# Side-chain swaps in a minibinder against GroES

The target was the bacterial co-chaperonin GroES.

Target sequence: MKVVPLGDKLVVKRLESAERTAGGILLPDAARDKPQQGRVLSVGDGRLLPDGTRAALEFNEGDRVVFSNYSGAEVTIDDEKLLILNSDDVLAIVR

Starting binder sequence: SLSVEEQLKVAIKIWGILIKLIEKAGFPPEKARFMRRNAKRRKRKLERILKKGNASKADLKLLRKYQQHSKEVLVLIEEQMQ

A model of the two together, with the target as the first chain:
């Protein structure tokens, strides 16, 4: 299924990086400032500029992105957790 | 506690340092280019807020967001340099 975000947003599938200890409790991440990664599933068509054109985003479907912790809005579609992410919260692209 | 103006000045200086560190960290060229360009953009947005004066609620939210981003970018840099 494809969700097409508006404007300067991305739809991202978060790559699972957290590991649980015995007992199911996530370890406290000592680097709470460690950003998360995800796979880009859909890319918005860009922020509308005053001259009526769109500022195209520099992402492609399939890109792996590193993004700010606690950013974005989680949505669940067909039992799949997706993240609607502001492009401004992306810190790096790993292709 | 620091005033908003002082916080902006510190954040701008930190982003300036991060831009230089990104160049030295040894990231692959495309990743470095993206990170450096976006660090410069964040720094410029903070500079615009400082120059404007009288930061709005939205400006303060952006400042706090970019302060958090700077910590996260530093983590990426530290991991790359090790």
């Amino acid at each position: 299924m494809k969700v097409v975000p508006l404007g300067d947003k991305l739809v991202v599938k978060r790559l699972e990086s957290a590991e649980r200890t015995a007992g199911g409790i996530l370890l406290p991440d000592a680097a709470r400032d460690k950003p998360q990664q995800g796979r880009v599933l859909s890319v918005g068509d860009g922020r509308l500029l005053p001259d009526g054109t769109r500022a195209a985003l520099e992402f492609n479907e399939g890109d792996r992105v590193v993004f700010s912790n606690y950013s974005g809005a989680e949505v669940t579609i067909d039992d799949e957790k997706l993240l609607i992410l502001n492009s401004d919260d992306v810190l790096a692209i790993v292709r | 506690s620091l005033s908003v103006e002082e916080q902006l000045k510190v954040a701008i200086k930190i982003w300036g340092i991060l831009i230089k560190l990104i160049e030295k960290a040894g990231f692959p060229p495309e990743k470095a280019r993206f990170m450096r360009r976006n660090a410069k953009r964040r720094k410029r947005k903070l500079e615009r807020i400082l120059k404007k004066g009288n930061a709005s609620k939205a400006d303060l939210k952006l400042l706090r967001k970019y302060q958090q981003h700077s910590k996260e970018v530093l983590v990426l840099i530290e991991e790359q340099m090790q």

However plausible they seem, all structures and binding effects described here were computed, not measured.

## Step 1: F34L

The swap F34L, in the binder's second helix, was predicted to diminish binding severely and was discarded. Phe34 had rested against the target's Glu58, Phe59 and the nonpolar stretch from Val90 to Ile93. With leucine, the binder could not be placed reliably. Hydrophobicity alone was apparently insufficient, perhaps because leucine covers less surface than an aromatic ring.

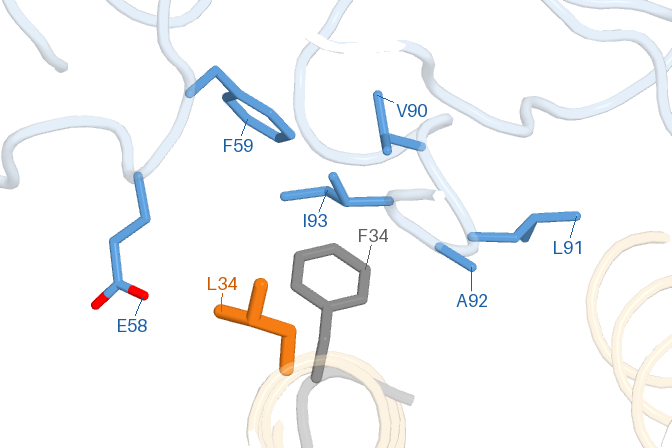
F34L, with the old side chain in gray, the new one in orange, and target residues Glu58, Phe59 and Val90 to Ile93 in blue. These views use one predicted model apiece and draw its polar contacts as dashes; the discussion ignores those that don't recur across predictions.

## Step 2: E72Y

In the third helix, E72Y gave a far poorer predicted binder, so the starting design remained the parent sequence. Glu72 had lain among the target's Asp33, Pro35, Ser68 and Leu91, hydrogen bonding to Ser68 and the backbone of Asn69. No dependable pose emerged with tyrosine, whose bulky ring probably could not reproduce the carboxylate's bonds.

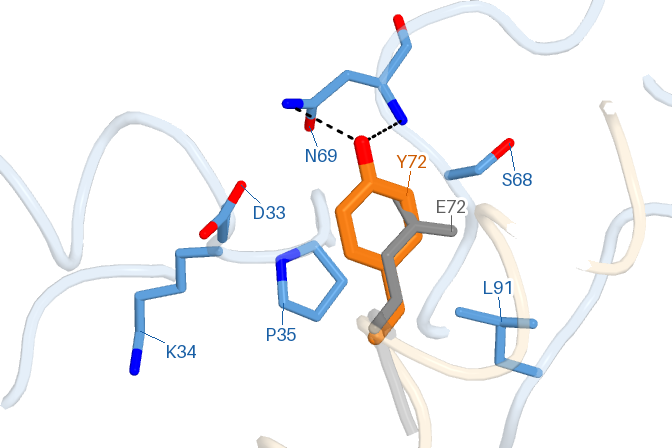
E72Y beside target residues Asp33, Pro35, Ser68, Asn69 and Leu91.

## Step 3: R42H

R42H, in the second helix, was predicted to stabilize the complex and entered the parent sequence. Arg42 had hydrogen bonded to the target backbone at Asp88 and Val90. Histidine only grazed Asp88, but the binder's Asn38, a helical turn away, picked up a bond to the Val90 backbone. That handover may have offset the loss, although it did not clearly explain a gain.

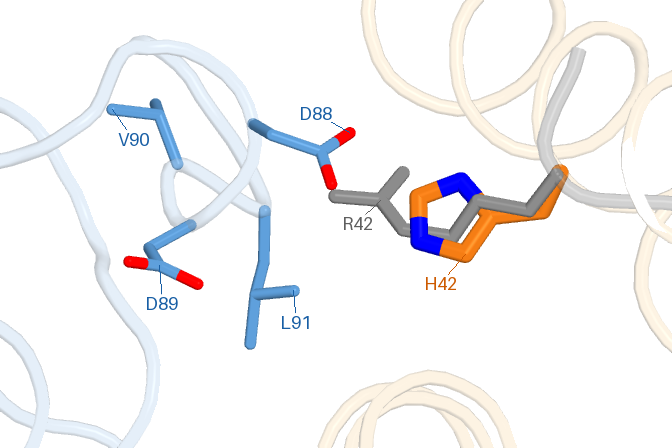
R42H with target residues Asp88 to Leu91.

## Step 4: N38H

Predicted binding was essentially unchanged by N38H, and the swap was not retained. His38 preserved the bond to the target's Val90 backbone, added one to the Asp88 backbone, and leaned on Asp88 and Leu91. Meanwhile, binder Tyr66 stopped packing against Asp88, and binder His69 lost its bond to target Asp89. The gains and losses plausibly cancelled.

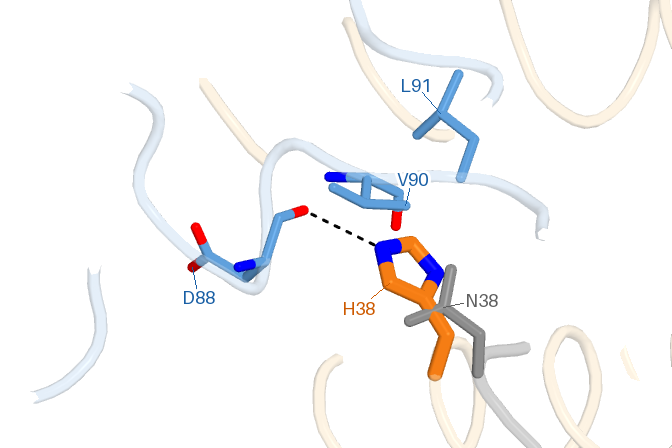
N38H near target residues Asp88, Val90 and Leu91.

## Step 5: F34K

F34K was predicted to destabilize the complex greatly, and the parent sequence kept Phe34. The ring's contacts with the target's Glu58, Phe59 and Val90 to Ile93 gave way to no credible binding arrangement. Lysine might in principle have paired with Glu58, but a slender, charged chain was probably ill suited to this largely nonpolar patch.

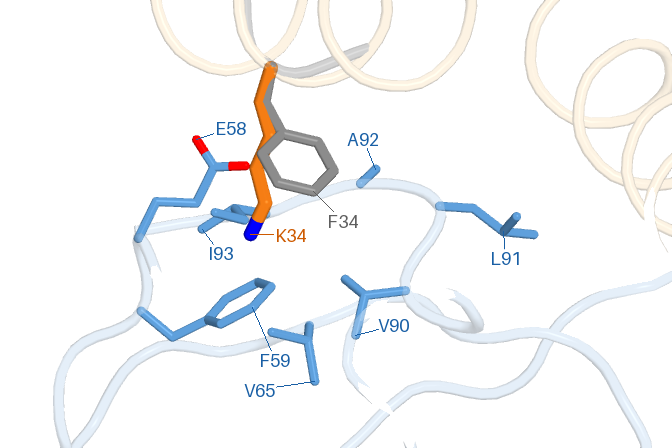
F34K, overlaid on the earlier design's pose, with target residues Glu58, Phe59, Val65 and Val90 to Ile93.

## Step 6: E30Q, R41Q and K65E

Together, E30Q, R41Q and K65E made a much poorer predicted binder, which was set aside. Binder Glu30 had formed a salt bridge with target Arg95, and binder Lys65 had bridged to Asp88 and Asp89; Arg41 had no steady partner in this parent sequence. The variant's placement was uncertain. Repulsion between Glu65 and the aspartates was a reasonable suspect, but the swaps were not tested separately.

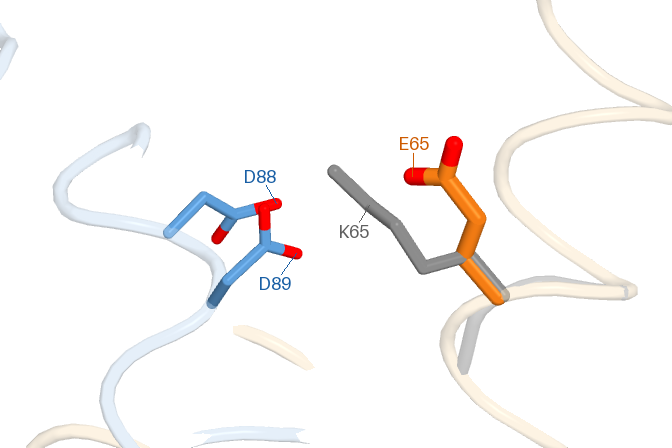
K65E, overlaid on the earlier design's pose, with target residues Asp88 and Asp89.

## Step 7: K31W

The second-helix swap K31W was predicted to diminish binding and was dropped. Lys31 had lain against Ala92 and Val94 on a target strand, whereas tryptophan contacted Ile93 and Val94. The large, rigid indole may have been unable to follow the path that the lysine's flexible chain took across Ala92.

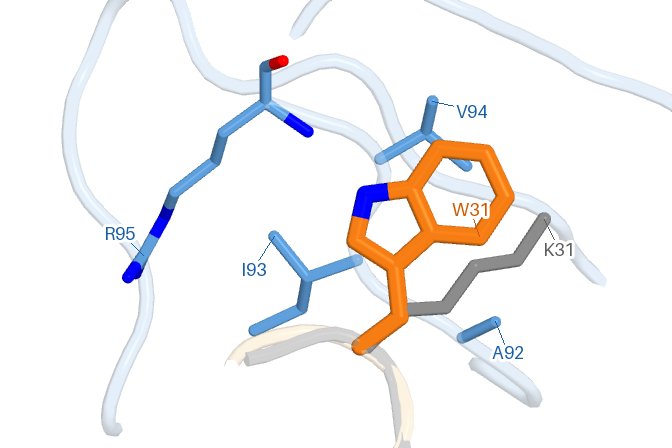
K31W alongside target residues Ala92 to Arg95.

## Step 8: K31M

A better predicted binder came from K31M, which joined R42H in the parent sequence. Methionine touched the same target residues as lysine, Ala92 and Val94. The likely advantage was therefore chemical: it offered a similarly flexible, unbranched chain without bringing a charge to a nonpolar surface.

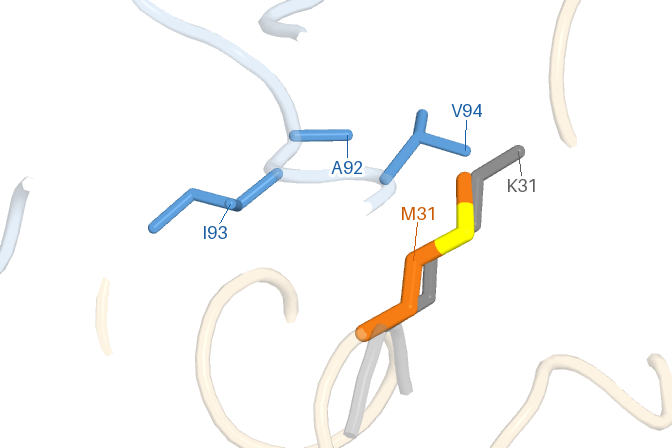
K31M alongside target residues Ala92, Ile93 and Val94.

## Step 9: F34Q, K65H and V75Y

The combination of F34Q, K65H and V75Y was predicted to destabilize the complex and went no further. Of the phenylalanine's target partners, Gln34 kept only Ala92 and Ile93, adding a bond to the latter's backbone. His65 gave up the salt bridges to target Asp88 and Asp89, while Tyr75 extended the valine's contact with target Asp33 to Lys34 and Pro35.

Elsewhere in the binder, His69 gained packing on Asp89, but Met31 left Ala92 and Val94, and Gln68 lost its bond to Asp33. The losses seemed to outweigh the gains, with no single swap identifiable as the cause.

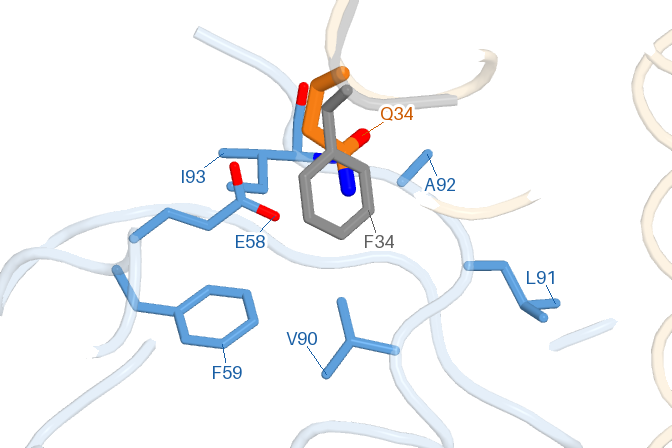
F34Q with target residues Glu58, Phe59 and Val90 to Ile93.

## Step 10: K45H, V73Q and E79L

Predicted binding diminished sharply with K45H, V73Q and E79L, and none was kept. His45 lost the lysine's faint contact with target Asp88. Gln73 scarcely reached target Leu91, where valine had packed, and Leu79 could not maintain the salt bridge to target Lys34.

Binder Val75 gained contacts with Lys34 and Pro35, but binder Asn38 and Tyr66 released Val90 and Asp88, respectively. Removing both a nonpolar contact and a charge pair may have shifted the binder on the target.

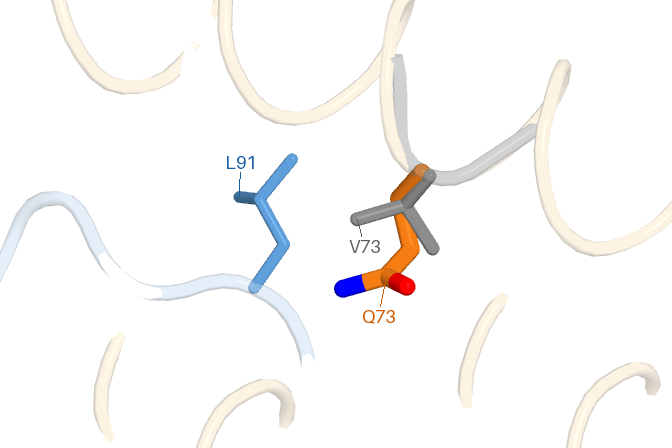
V73Q beside target residue Leu91.

## Step 11: K57E

K57E left the predicted stability of the complex about the same, and the parent sequence stood. Neither lysine nor glutamate at this third-helix position made lasting contact with the target, which probably explained why a full charge reversal mattered so little.

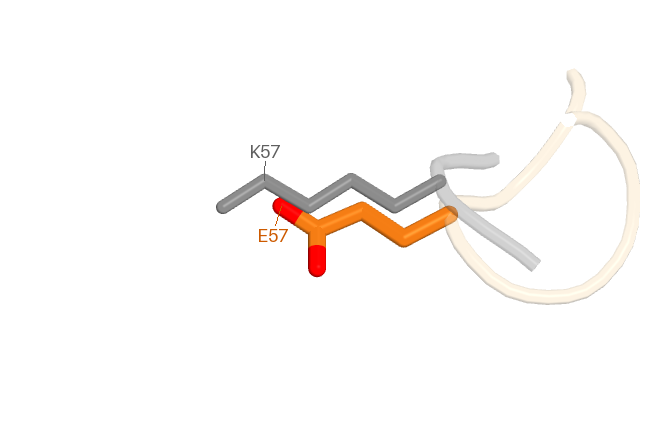
K57E, with no target residue near enough to be drawn.

## Step 12: E30A, F34I and H69S

The variant carrying E30A, F34I and H69S was a far poorer predicted binder and was abandoned. In the parent sequence, Glu30 had only brushed target Arg95, Phe34 had covered the patch around target Phe59 and Ile93, and His69 had bonded to target Asp89 while resting on Leu91. No trustworthy pose was found afterwards. Losing the phenyl ring could have sufficed, judging by steps 1 and 5, though the other swaps may have contributed.

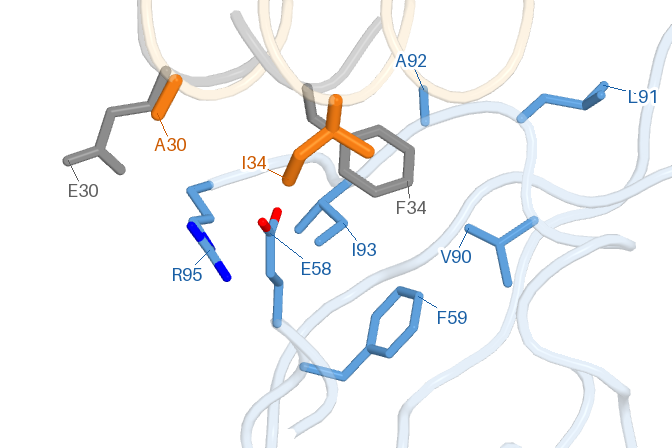
F34I and E30A with target residues Glu58, Phe59, Val90 to Ile93 and Arg95.

## Step 13: Y66H, K71N and E72I

Y66H, K71N and E72I, all in the third helix, were predicted to destabilize the complex markedly and were rejected. His66 lost the tyrosine's hold on target Asp88, and Asn71 barely reached target Asp33, where lysine had packed. Ile72 kept the glutamate's packing partners but not its hydrogen bonds to target Ser68 and Asn69.

Binder Met31, Asn38 and Lys65 also lost their respective links to Ala92, Val90 and Asp88. The polar contacts may have held the helices in register, although the blame could not be divided among the swaps.

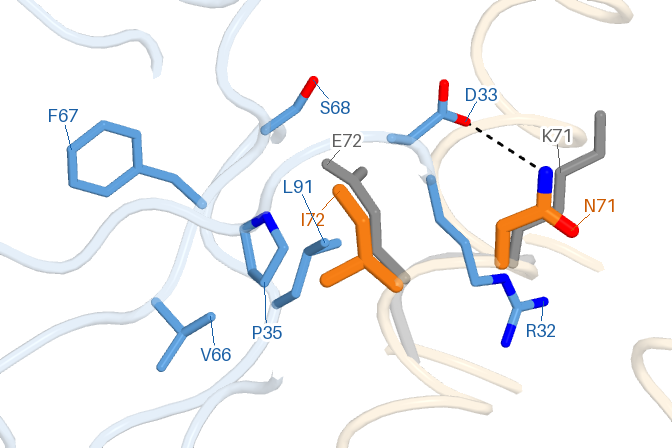
E72I and K71N among target residues Arg32, Asp33, Pro35, Ser68 and Leu91.

## Step 14: N38H, H42R and E78K

N38H, H42R and E78K were jointly predicted to boost binding, and all passed into the parent sequence. The restored Arg42 again bonded to the target backbone at Asp88 and Val90, which histidine had not done. His38 bonded to target Glu58 in place of the asparagine's link to Val90. Position 78 had no steady target contact before or after.

N38H alone had been neutral, and histidine had outperformed arginine at position 42 beside Asn38, so the two positions may have worked best with separate partners. An effect of Lys78 on overall charge could not be excluded.

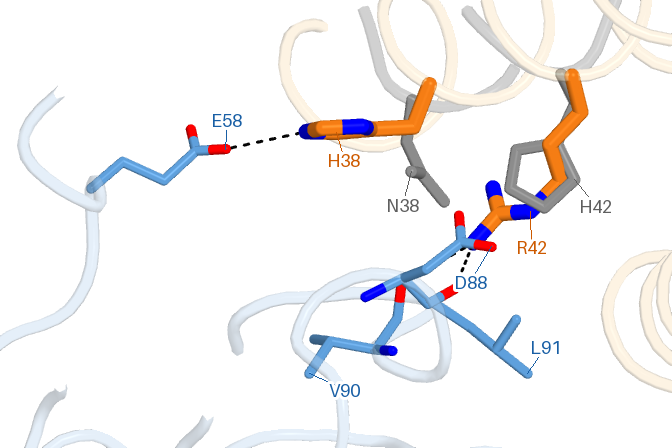
H42R and N38H with target residues Glu58, Asp88, Val90 and Leu91.

## Step 15: D59E

The conservative swap D59E made no appreciable difference to predicted binding and was not adopted. It lengthened a third-helix side chain while preserving its charge, and neither version engaged the target consistently.

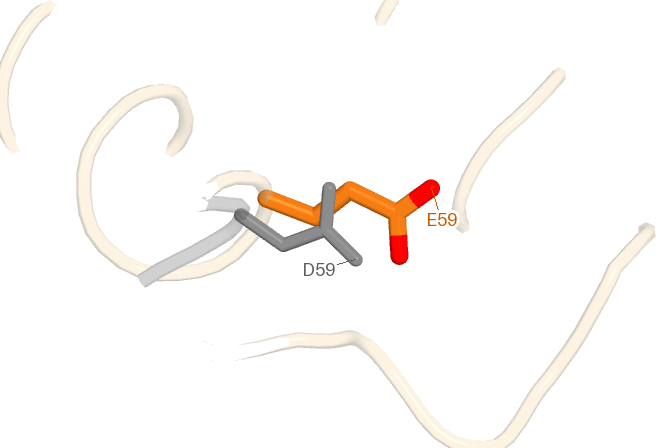
D59E, with no target residue within drawing distance.

## Step 16: R41E, V73L and V75I

A poorer predicted binder resulted from R41E, V73L and V75I, leaving the parent sequence unchanged. Arg41 had formed a salt bridge with target Asp88 in this background, and glutamate lost that contact. Leu73, though larger than valine, made only glancing contact with target Leu91. Ile75 reached target Lys34 as well as Asp33, but binder Lys71 and Glu72 both withdrew from Asp33. Charge reversal, altered packing or both could have been responsible.

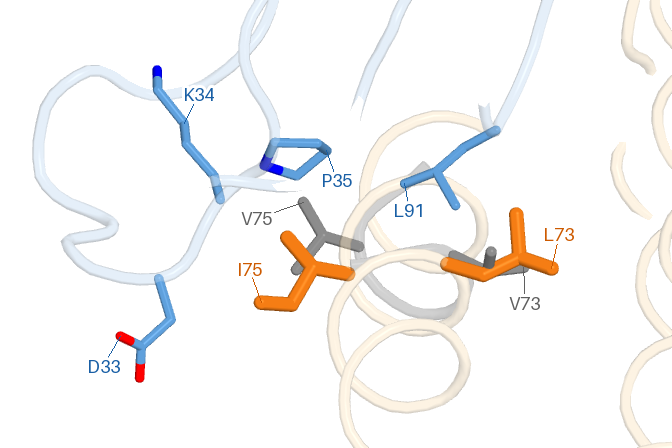
V75I and V73L near target residues Asp33, Lys34, Pro35 and Leu91.

## Step 17: M31Q, E72Q and L76E

M31Q, E72Q and L76E were predicted to diminish binding and were not carried forward. Gln31 merely skimmed the target strand where methionine had packed. Gln72 kept its bond to target Ser68 but lost the Asn69 backbone bond and the contact with Asp33. Glu76 still met target Pro35 and Val66, and binder Val75 gained contact with Pro35. Polar groups on nonpolar surfaces and the missing bond were all plausible costs.

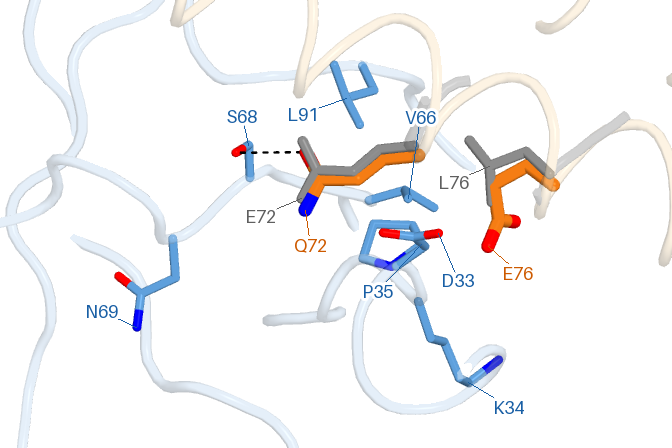
E72Q and L76E with target residues Asp33, Pro35, Val66, Ser68 and Asn69.

## The resulting design

The best design was that of step 14, a far better predicted binder than the start. It differed from the starting sequence by K31M, N38H and E78K, position 42 having returned to arginine.

Final binder sequence: SLSVEEQLKVAIKIWGILIKLIEKAGFPPEMARFMRRHAKRRKRKLERILKKGNASKADLKLLRKYQQHSKEVLVLIKEQMQ

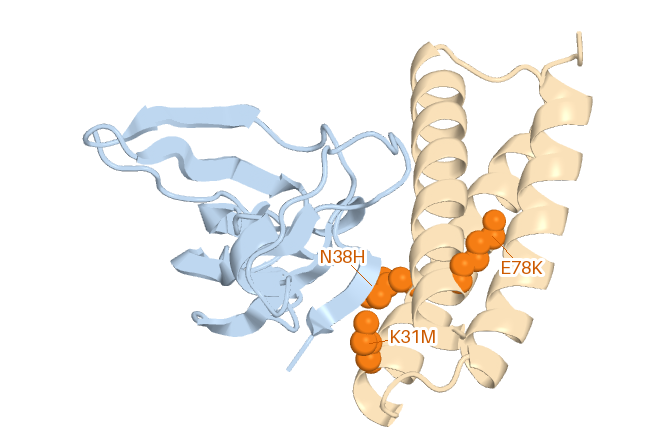
The whole final complex, with the target in pale blue, the binder in pale orange, and side chains that differ from the start as orange spheres.

## What GroES asked of a binder

On the binder's second helix, the predictions favored phenylalanine at position 34, covering the target's Phe59 and Val90 to Ile93, and a flexible nonpolar chain at position 31, over Ala92 and Val94. Positions 38 and 42 appeared best chosen together, with histidine bonding to target Glu58 and arginine to the target backbone.

On the third helix, they favored glutamate at position 72, bonding to target Ser68 and Asn69. Evidence from combined swaps also supported binder Lys65, Tyr66 and His69, along with Arg41 from the second helix, around the target's acidic Asp88 and Asp89. The same tentative support applied to nonpolar Val73 and Leu76, and to Glu79 opposite target Lys34.

The predictions argued against replacing binder Phe34 or Glu72, or placing bulky tryptophan at position 31. Less directly, they disfavored acidic side chains facing the target's Asp88 and Asp89, and polar ones on its nonpolar patches.